# Mutating a minibinder against the bS18 acetyltransferase

The target is [ribosomal protein bS18]-alanine N-acetyltransferase from Gammaproteobacteria: MSALLKPMTVTLRPMIERDVPEVIEIERQAYDFPWSKGVMIDCIRCGYIAWVLEHEGLVGAYSFMTVAAGEAHLLNLCVKPRWQGGRFGRTLLEHVVEDARARGAETMLLEVRPSNGPARQLYARAGFKEIGLRPDYYPAHEGREEALMLALPLPTRGSR

The starting binder has 87 residues: MKEKVKELIKQAKNLEKLIKKLLKKGKIDEKTRKEFVKNYSKLKKLIKELEKNKDSDKSVMSKLVVAFFELRYIYFYYQGGSPPPAQ

The binder's first helix lies against target Asp42, Cys46 and Val67. Its third helix meets target Trp35, His73, Arg134 and Tyr137, and its tail reaches target Tyr31 and Leu77.

All structures and binding verdicts here are computed predictions, not measurements. Each mutant is built from and compared with the incumbent, the best design so far. Residues are the binder's unless marked as the target's.

## R72I and P85A

Arg72, in helix 3, hydrogen-bonds to target Thr66 and His73. Pro85, in the tail, rests on target Tyr31.

Q: Is this mutant predicted to bind worse than the incumbent?

A: No, it is about equivalent, and the starting design stays. Both replacements only graze the target, suggesting that the old contacts are dispensable in this setting.

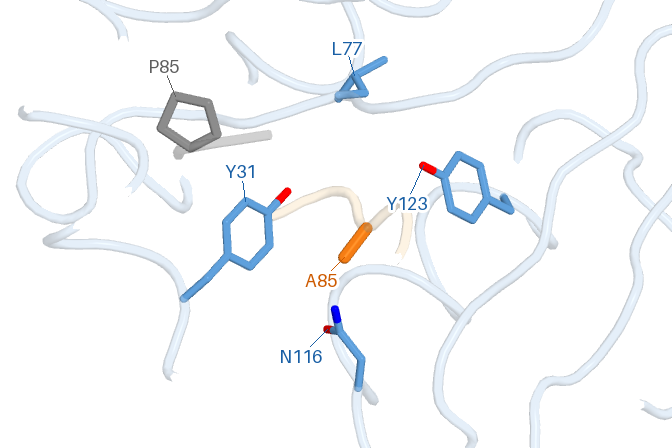
P85A near target Tyr31 and Leu77, with the old binder laid onto the new pose (old side chain gray, new orange, target residues blue). The close-ups each come from a single predicted structure, whose polar contacts are dashed; a bond that most other predictions lack is treated as absent in the text.

## N14L and Q79K

Asn14, in helix 1, touches target Cys46 and hydrogen-bonds to its backbone. Gln79, in helix 3, leans on target Val39.

Q: Can you tell me if this pair compromises predicted binding?

A: Yes, severely. No reliable pose emerges, so contacts cannot say which mutation is responsible.

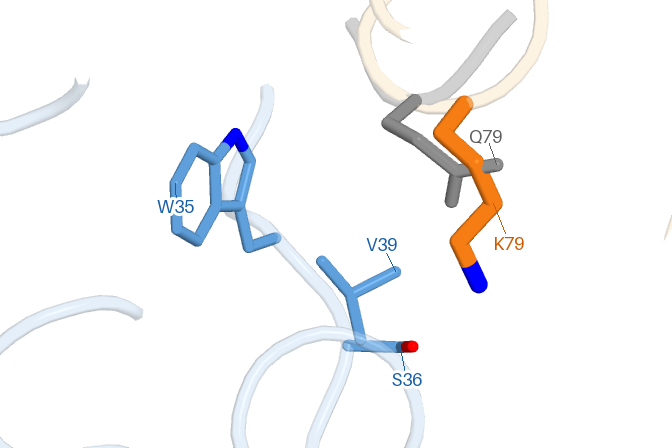
Q79K near target Trp35 and Val39, with the mutant laid onto the earlier pose.

## G81M

Gly81, early in the tail, skims target Trp35, Tyr137 and Tyr138.

Q: The claim is that G81M is a better predicted binder. Agree or disagree?

A: Disagree; it fares worse, and its placement is uncertain. The tail may need glycine's small size or flexibility.

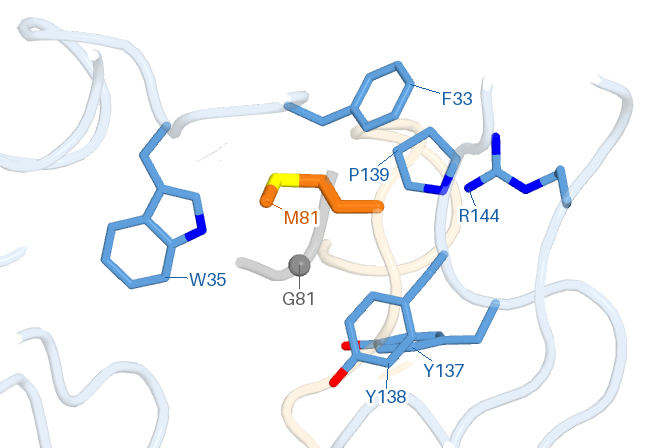
G81M near target Trp35, Tyr137 and Tyr138, with the mutant laid onto the earlier pose.

## Y73L

Tyr73, in helix 3, sits against target Arg134 and Tyr137.

Q: Does Y73L reduce modelled binding?

A: No, it increases it, and this mutant becomes the incumbent. Leu73 keeps both partners, reaches target Glu111, and hydrogen-bonds through its backbone to target Tyr137. Elsewhere, Leu8 gains target Ala68 and Ala69, and Gln87 gains target Pro118. A nonpolar side chain without tyrosine's hydroxyl may seat the helix better.

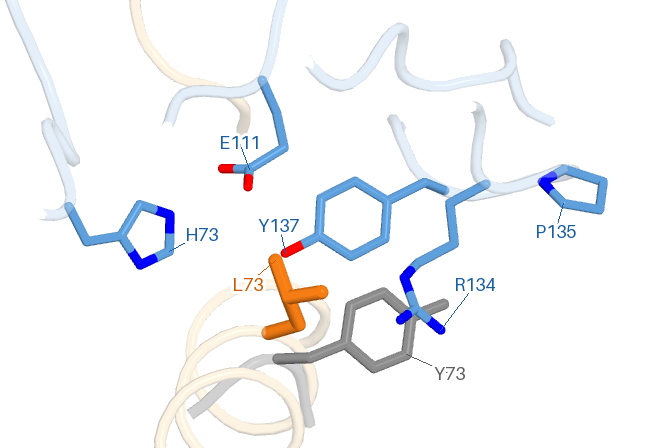
Y73L beside target Glu111, Arg134 and Tyr137.

## N14L and P84K

Asn14 bonds to the backbone of target Cys46. Pro84, in the tail, contacts target Tyr31, Asn76 and Cys78.

Q: Does this mutant represent a predicted improvement?

A: No, a large regression. Leu14 still touches target Cys46 but loses the hydrogen bond, and Lys84 retains only target Tyr31. Gln11 also loses its bond to target Val67. Helix 1 may be loosening, though the two mutations cannot be separated here.

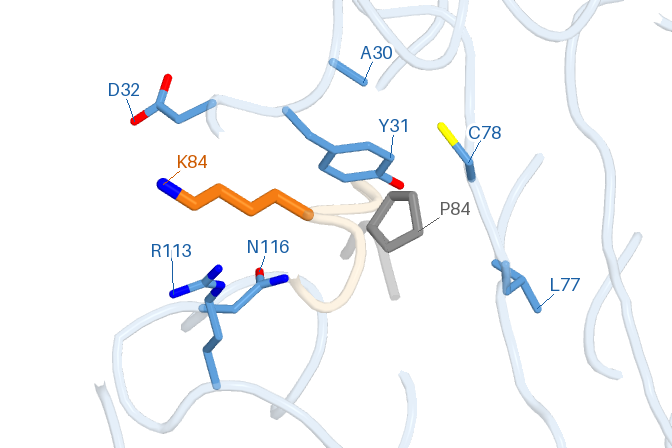
P84K near target Tyr31, Leu77 and Cys78.

## K4H

Lys4, in helix 1, has no lasting contact with the target.

Q: Before I put K4H on the order sheet, is it expected to hurt binding?

A: Yes, predicted binding suffers. His4 has no steady partner either. Distant Gln87 lets go of target Gln84 and Pro118, but local contacts offer no explanation.

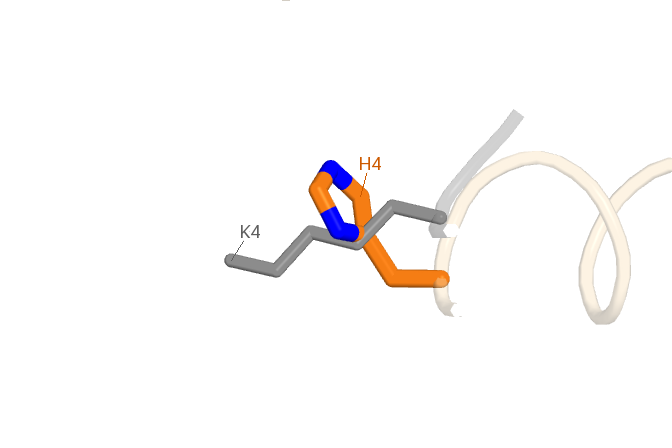
K4H, with no target residue close enough to draw.

## L15Q and G81A

Leu15, in helix 1, brushes target Tyr48. Gly81 lightly touches target Phe33, Pro34, Tyr138 and Pro139.

Q: Is this mutant a worse binder in the model?

A: Yes, it is worse. Gln15 gains a hydrogen bond to target Tyr48 and Ala81 makes only glancing contacts, while Leu8 slips off target Ala68. The new bond apparently cannot offset the pair's costs.

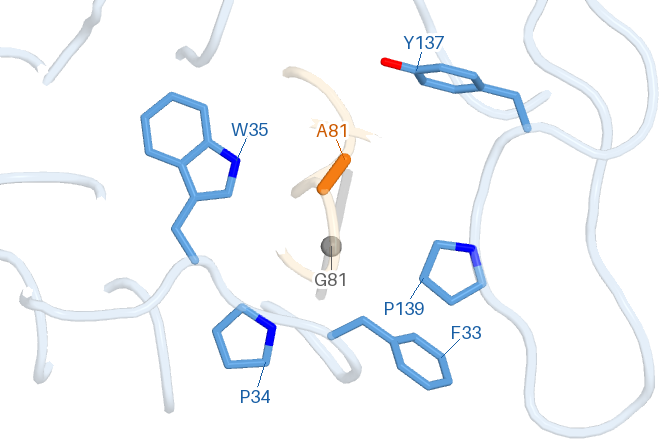
G81A near target Phe33, Pro34 and Trp35.

## N14R

Asn14 holds its short amide against the backbone of target Cys46.

Q: Tell me, does N14R compromise computed binding?

A: Yes, badly, and no dependable pose results. Arginine can donate hydrogen bonds but may be too long to reproduce asparagine's.

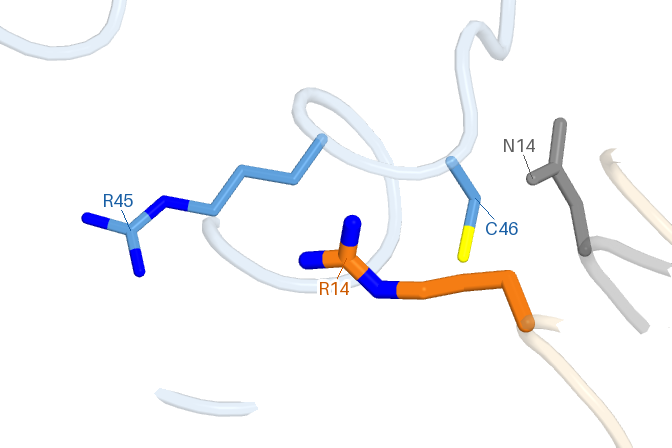
N14R beside target Arg45 and Cys46.

## V65A and P84K

Val65, in helix 3, touches target Glu71. Pro84 lies against target Tyr31, Asn76 and Cys78, its backbone bonding to the tyrosine.

Q: This mutant is claimed to beat the incumbent. Agree or disagree?

A: Agree, it is predicted to bind better, and both mutations carry forward. Ala65 still meets target Glu71, while Lys84 keeps target Tyr31 and hydrogen-bonds to the backbone of target Ala30. A smaller helix residue or a freer tail could help; neither is tested alone.

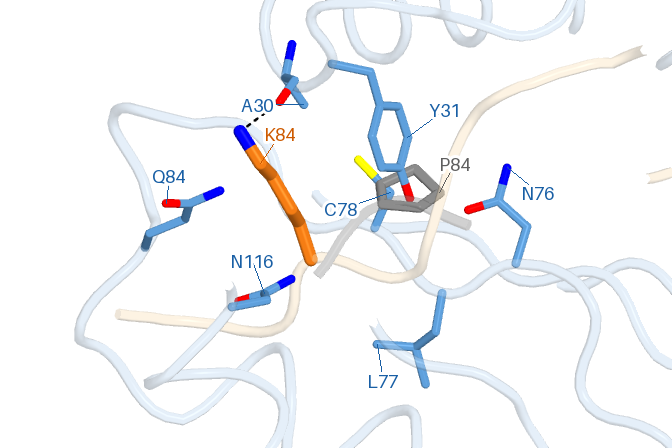
P84K beside target Ala30, Tyr31 and Asn76.

## S82A and A86L

In the tail, Ser82 contacts target Tyr138, and Ala86 grazes target Val79 and Gly89.

Q: Does this pair reduce binding?

A: No, predicted binding holds, and the incumbent stays. Ala82 keeps target Tyr138. Leu86 meets target Ala119 and Leu122, and its backbone bonds to target Asn116, yet these additions bring no clear gain.

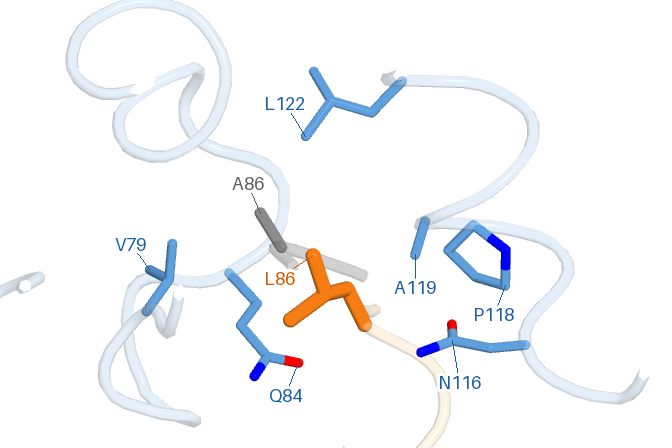
A86L near target Asn116, Ala119 and Leu122, with the old binder laid onto the new pose.

## M61F

Met61, in helix 3, rests on target Ala69.

Q: Does M61F improve predicted binding?

A: No, it is a major regression. Phe61 still meets target Ala69, but Leu8 loses that contact, and Phe69 leaves target Leu109 and Met149. The rigid ring probably disrupts packing that flexible methionine permits.

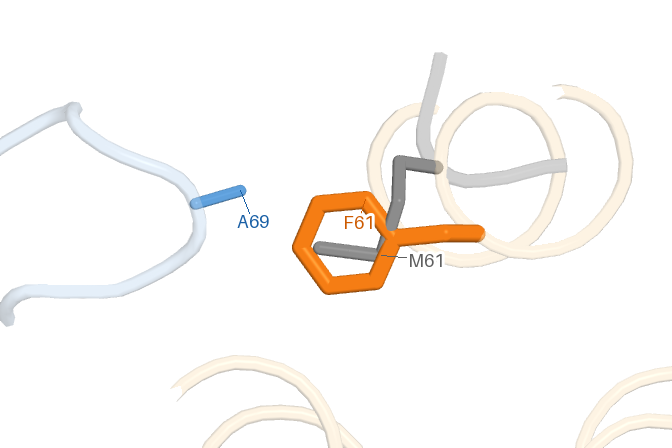
M61F beside target Ala69, with the old binder laid onto the new pose.

## L73F and P85M

Leu73 contacts target Glu111, Arg134 and Tyr137. Pro85 now only skims the target around Leu77 and Asn116.

Q: Before I order this pair, does the model say it hurts binding?

A: No, it helps, making this the incumbent. Phe73 keeps target Arg134 and Tyr137. Met85 nestles against target Ala30, Tyr31, Cys78 and Gln84, with backbone-to-backbone hydrogen bonds to target Leu77 and Val79. Ser82 gains a bond to target Glu111.

Unlike proline, methionine has a backbone NH to donate, which may help the tail resettle. Phe73 could also contribute.

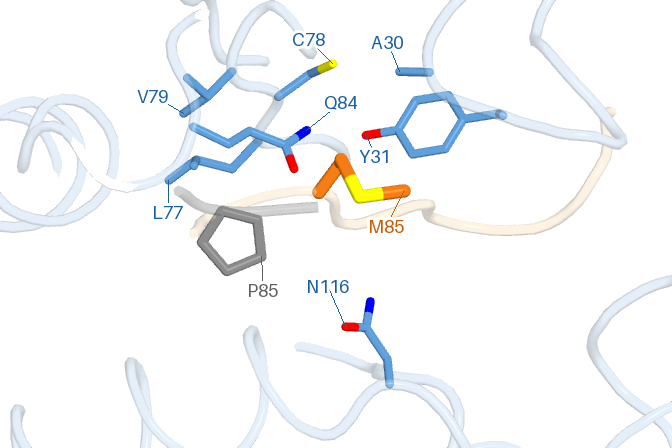
P85M among target Tyr31, Leu77, Cys78 and Val79.

## G81A

Gly81 now hydrogen-bonds through its backbone to target Trp35.

Q: Is G81A predicted to bind worse than the incumbent?

A: Yes, it is worse. Ala81 keeps the bond and presses on target Trp35, but Ser82 loses target Leu75 and Glu111. Even a methyl group seems enough to displace the neighboring residue.

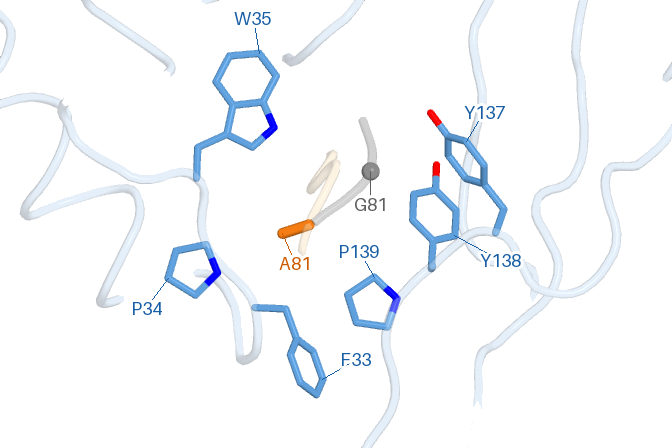
G81A near target Trp35, Tyr137 and Tyr138.

## Q11N and R72I

Gln11, in helix 1, bonds to the backbone of target Val67 and touches target Ala68. Arg72 lies against target Thr66 and His73, hydrogen-bonding to the latter.

Q: Can you tell me whether these mutations compromise binding?

A: Yes, predicted binding falls sharply. Asn11 keeps its bond but loses target Ala68. Ile72 contacts target Tyr48 and His73 without a hydrogen bond. R72I was tolerated alongside P85A, so the shorter amide or the changed context may be responsible.

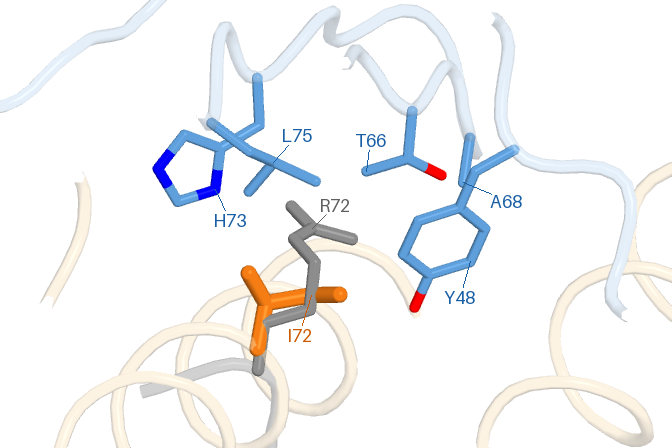
R72I near target Tyr48, Thr66 and His73.

## L15F and A86S

Leu15 just reaches target Tyr48, and Ala86 sits loosely near target Leu77, Val79 and Leu122.

Q: Suppose this mutant is called the better predicted binder. Agree or disagree?

A: Disagree; it is far worse. Phe15 remains marginal. Ser86 hydrogen-bonds to target Leu77, Val79 and Gln84, but Pro83 loses its bonds to target Tyr31 and Leu77. The tail may be trading away a better arrangement, though neither mutation is isolated.

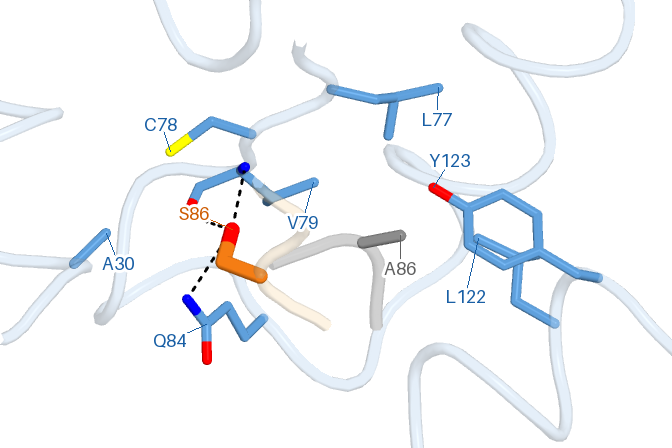
A86S near target Leu77, Val79 and Gln84.

## N14L

Asn14 still hydrogen-bonds to the backbone of target Cys46.

Q: Does N14L alone reduce modelled binding?

A: Yes, it reduces it. Leu14 touches target Cys46, but its side chain cannot form the bond. Since the two residues are similar in size, the missing amide is the likely cause.

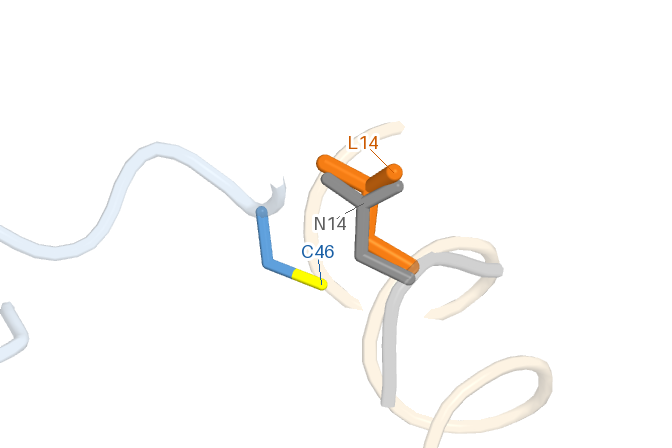
N14L beside target Cys46.

## The final design: V65A, Y73F, P84K and P85M

The best design is the incumbent produced by L73F and P85M: MKEKVKELIKQAKNLEKLIKKLLKKGKIDEKTRKEFVKNYSKLKKLIKELEKNKDSDKSVMSKLAVAFFELRFIYFYYQGGSPKMAQ

It has a confidently modelled interface and is predicted to bind far better than the start.

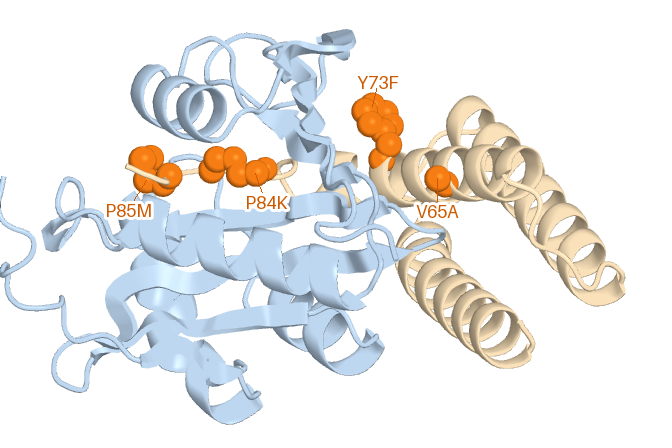
The final complex, with the target pale blue, the binder pale orange and side chains that differ from the start as orange spheres.

## What this target wants

On helix 1, the predictions favor amides that reach the target's backbone: Asn14 at target Cys46 and, less certainly, Gln11 at target Val67. On helix 3, they favor flexible Met61 and a nonpolar residue at 73, with alanine acceptable at 65. Phe69, Phe76 and Tyr77 supply aromatic packing, while Lys21 and Glu70 form salt bridges with target Asp42 and Arg134, though no mutant tests these five.

In the tail, the favored combination is Gly81, Lys84 and Met85, the last two each introduced alongside another mutation. Lys84 ends up bonding to the backbones of target Leu74 and Glu111, and Met85 pairs with the target's strand at Leu77 and Val79.

The predictions argue against a side chain at 81, phenylalanine at 61, histidine at 4, and leucine or arginine at 14. They also caution against new hydrogen bonds that come at the cost of existing contacts.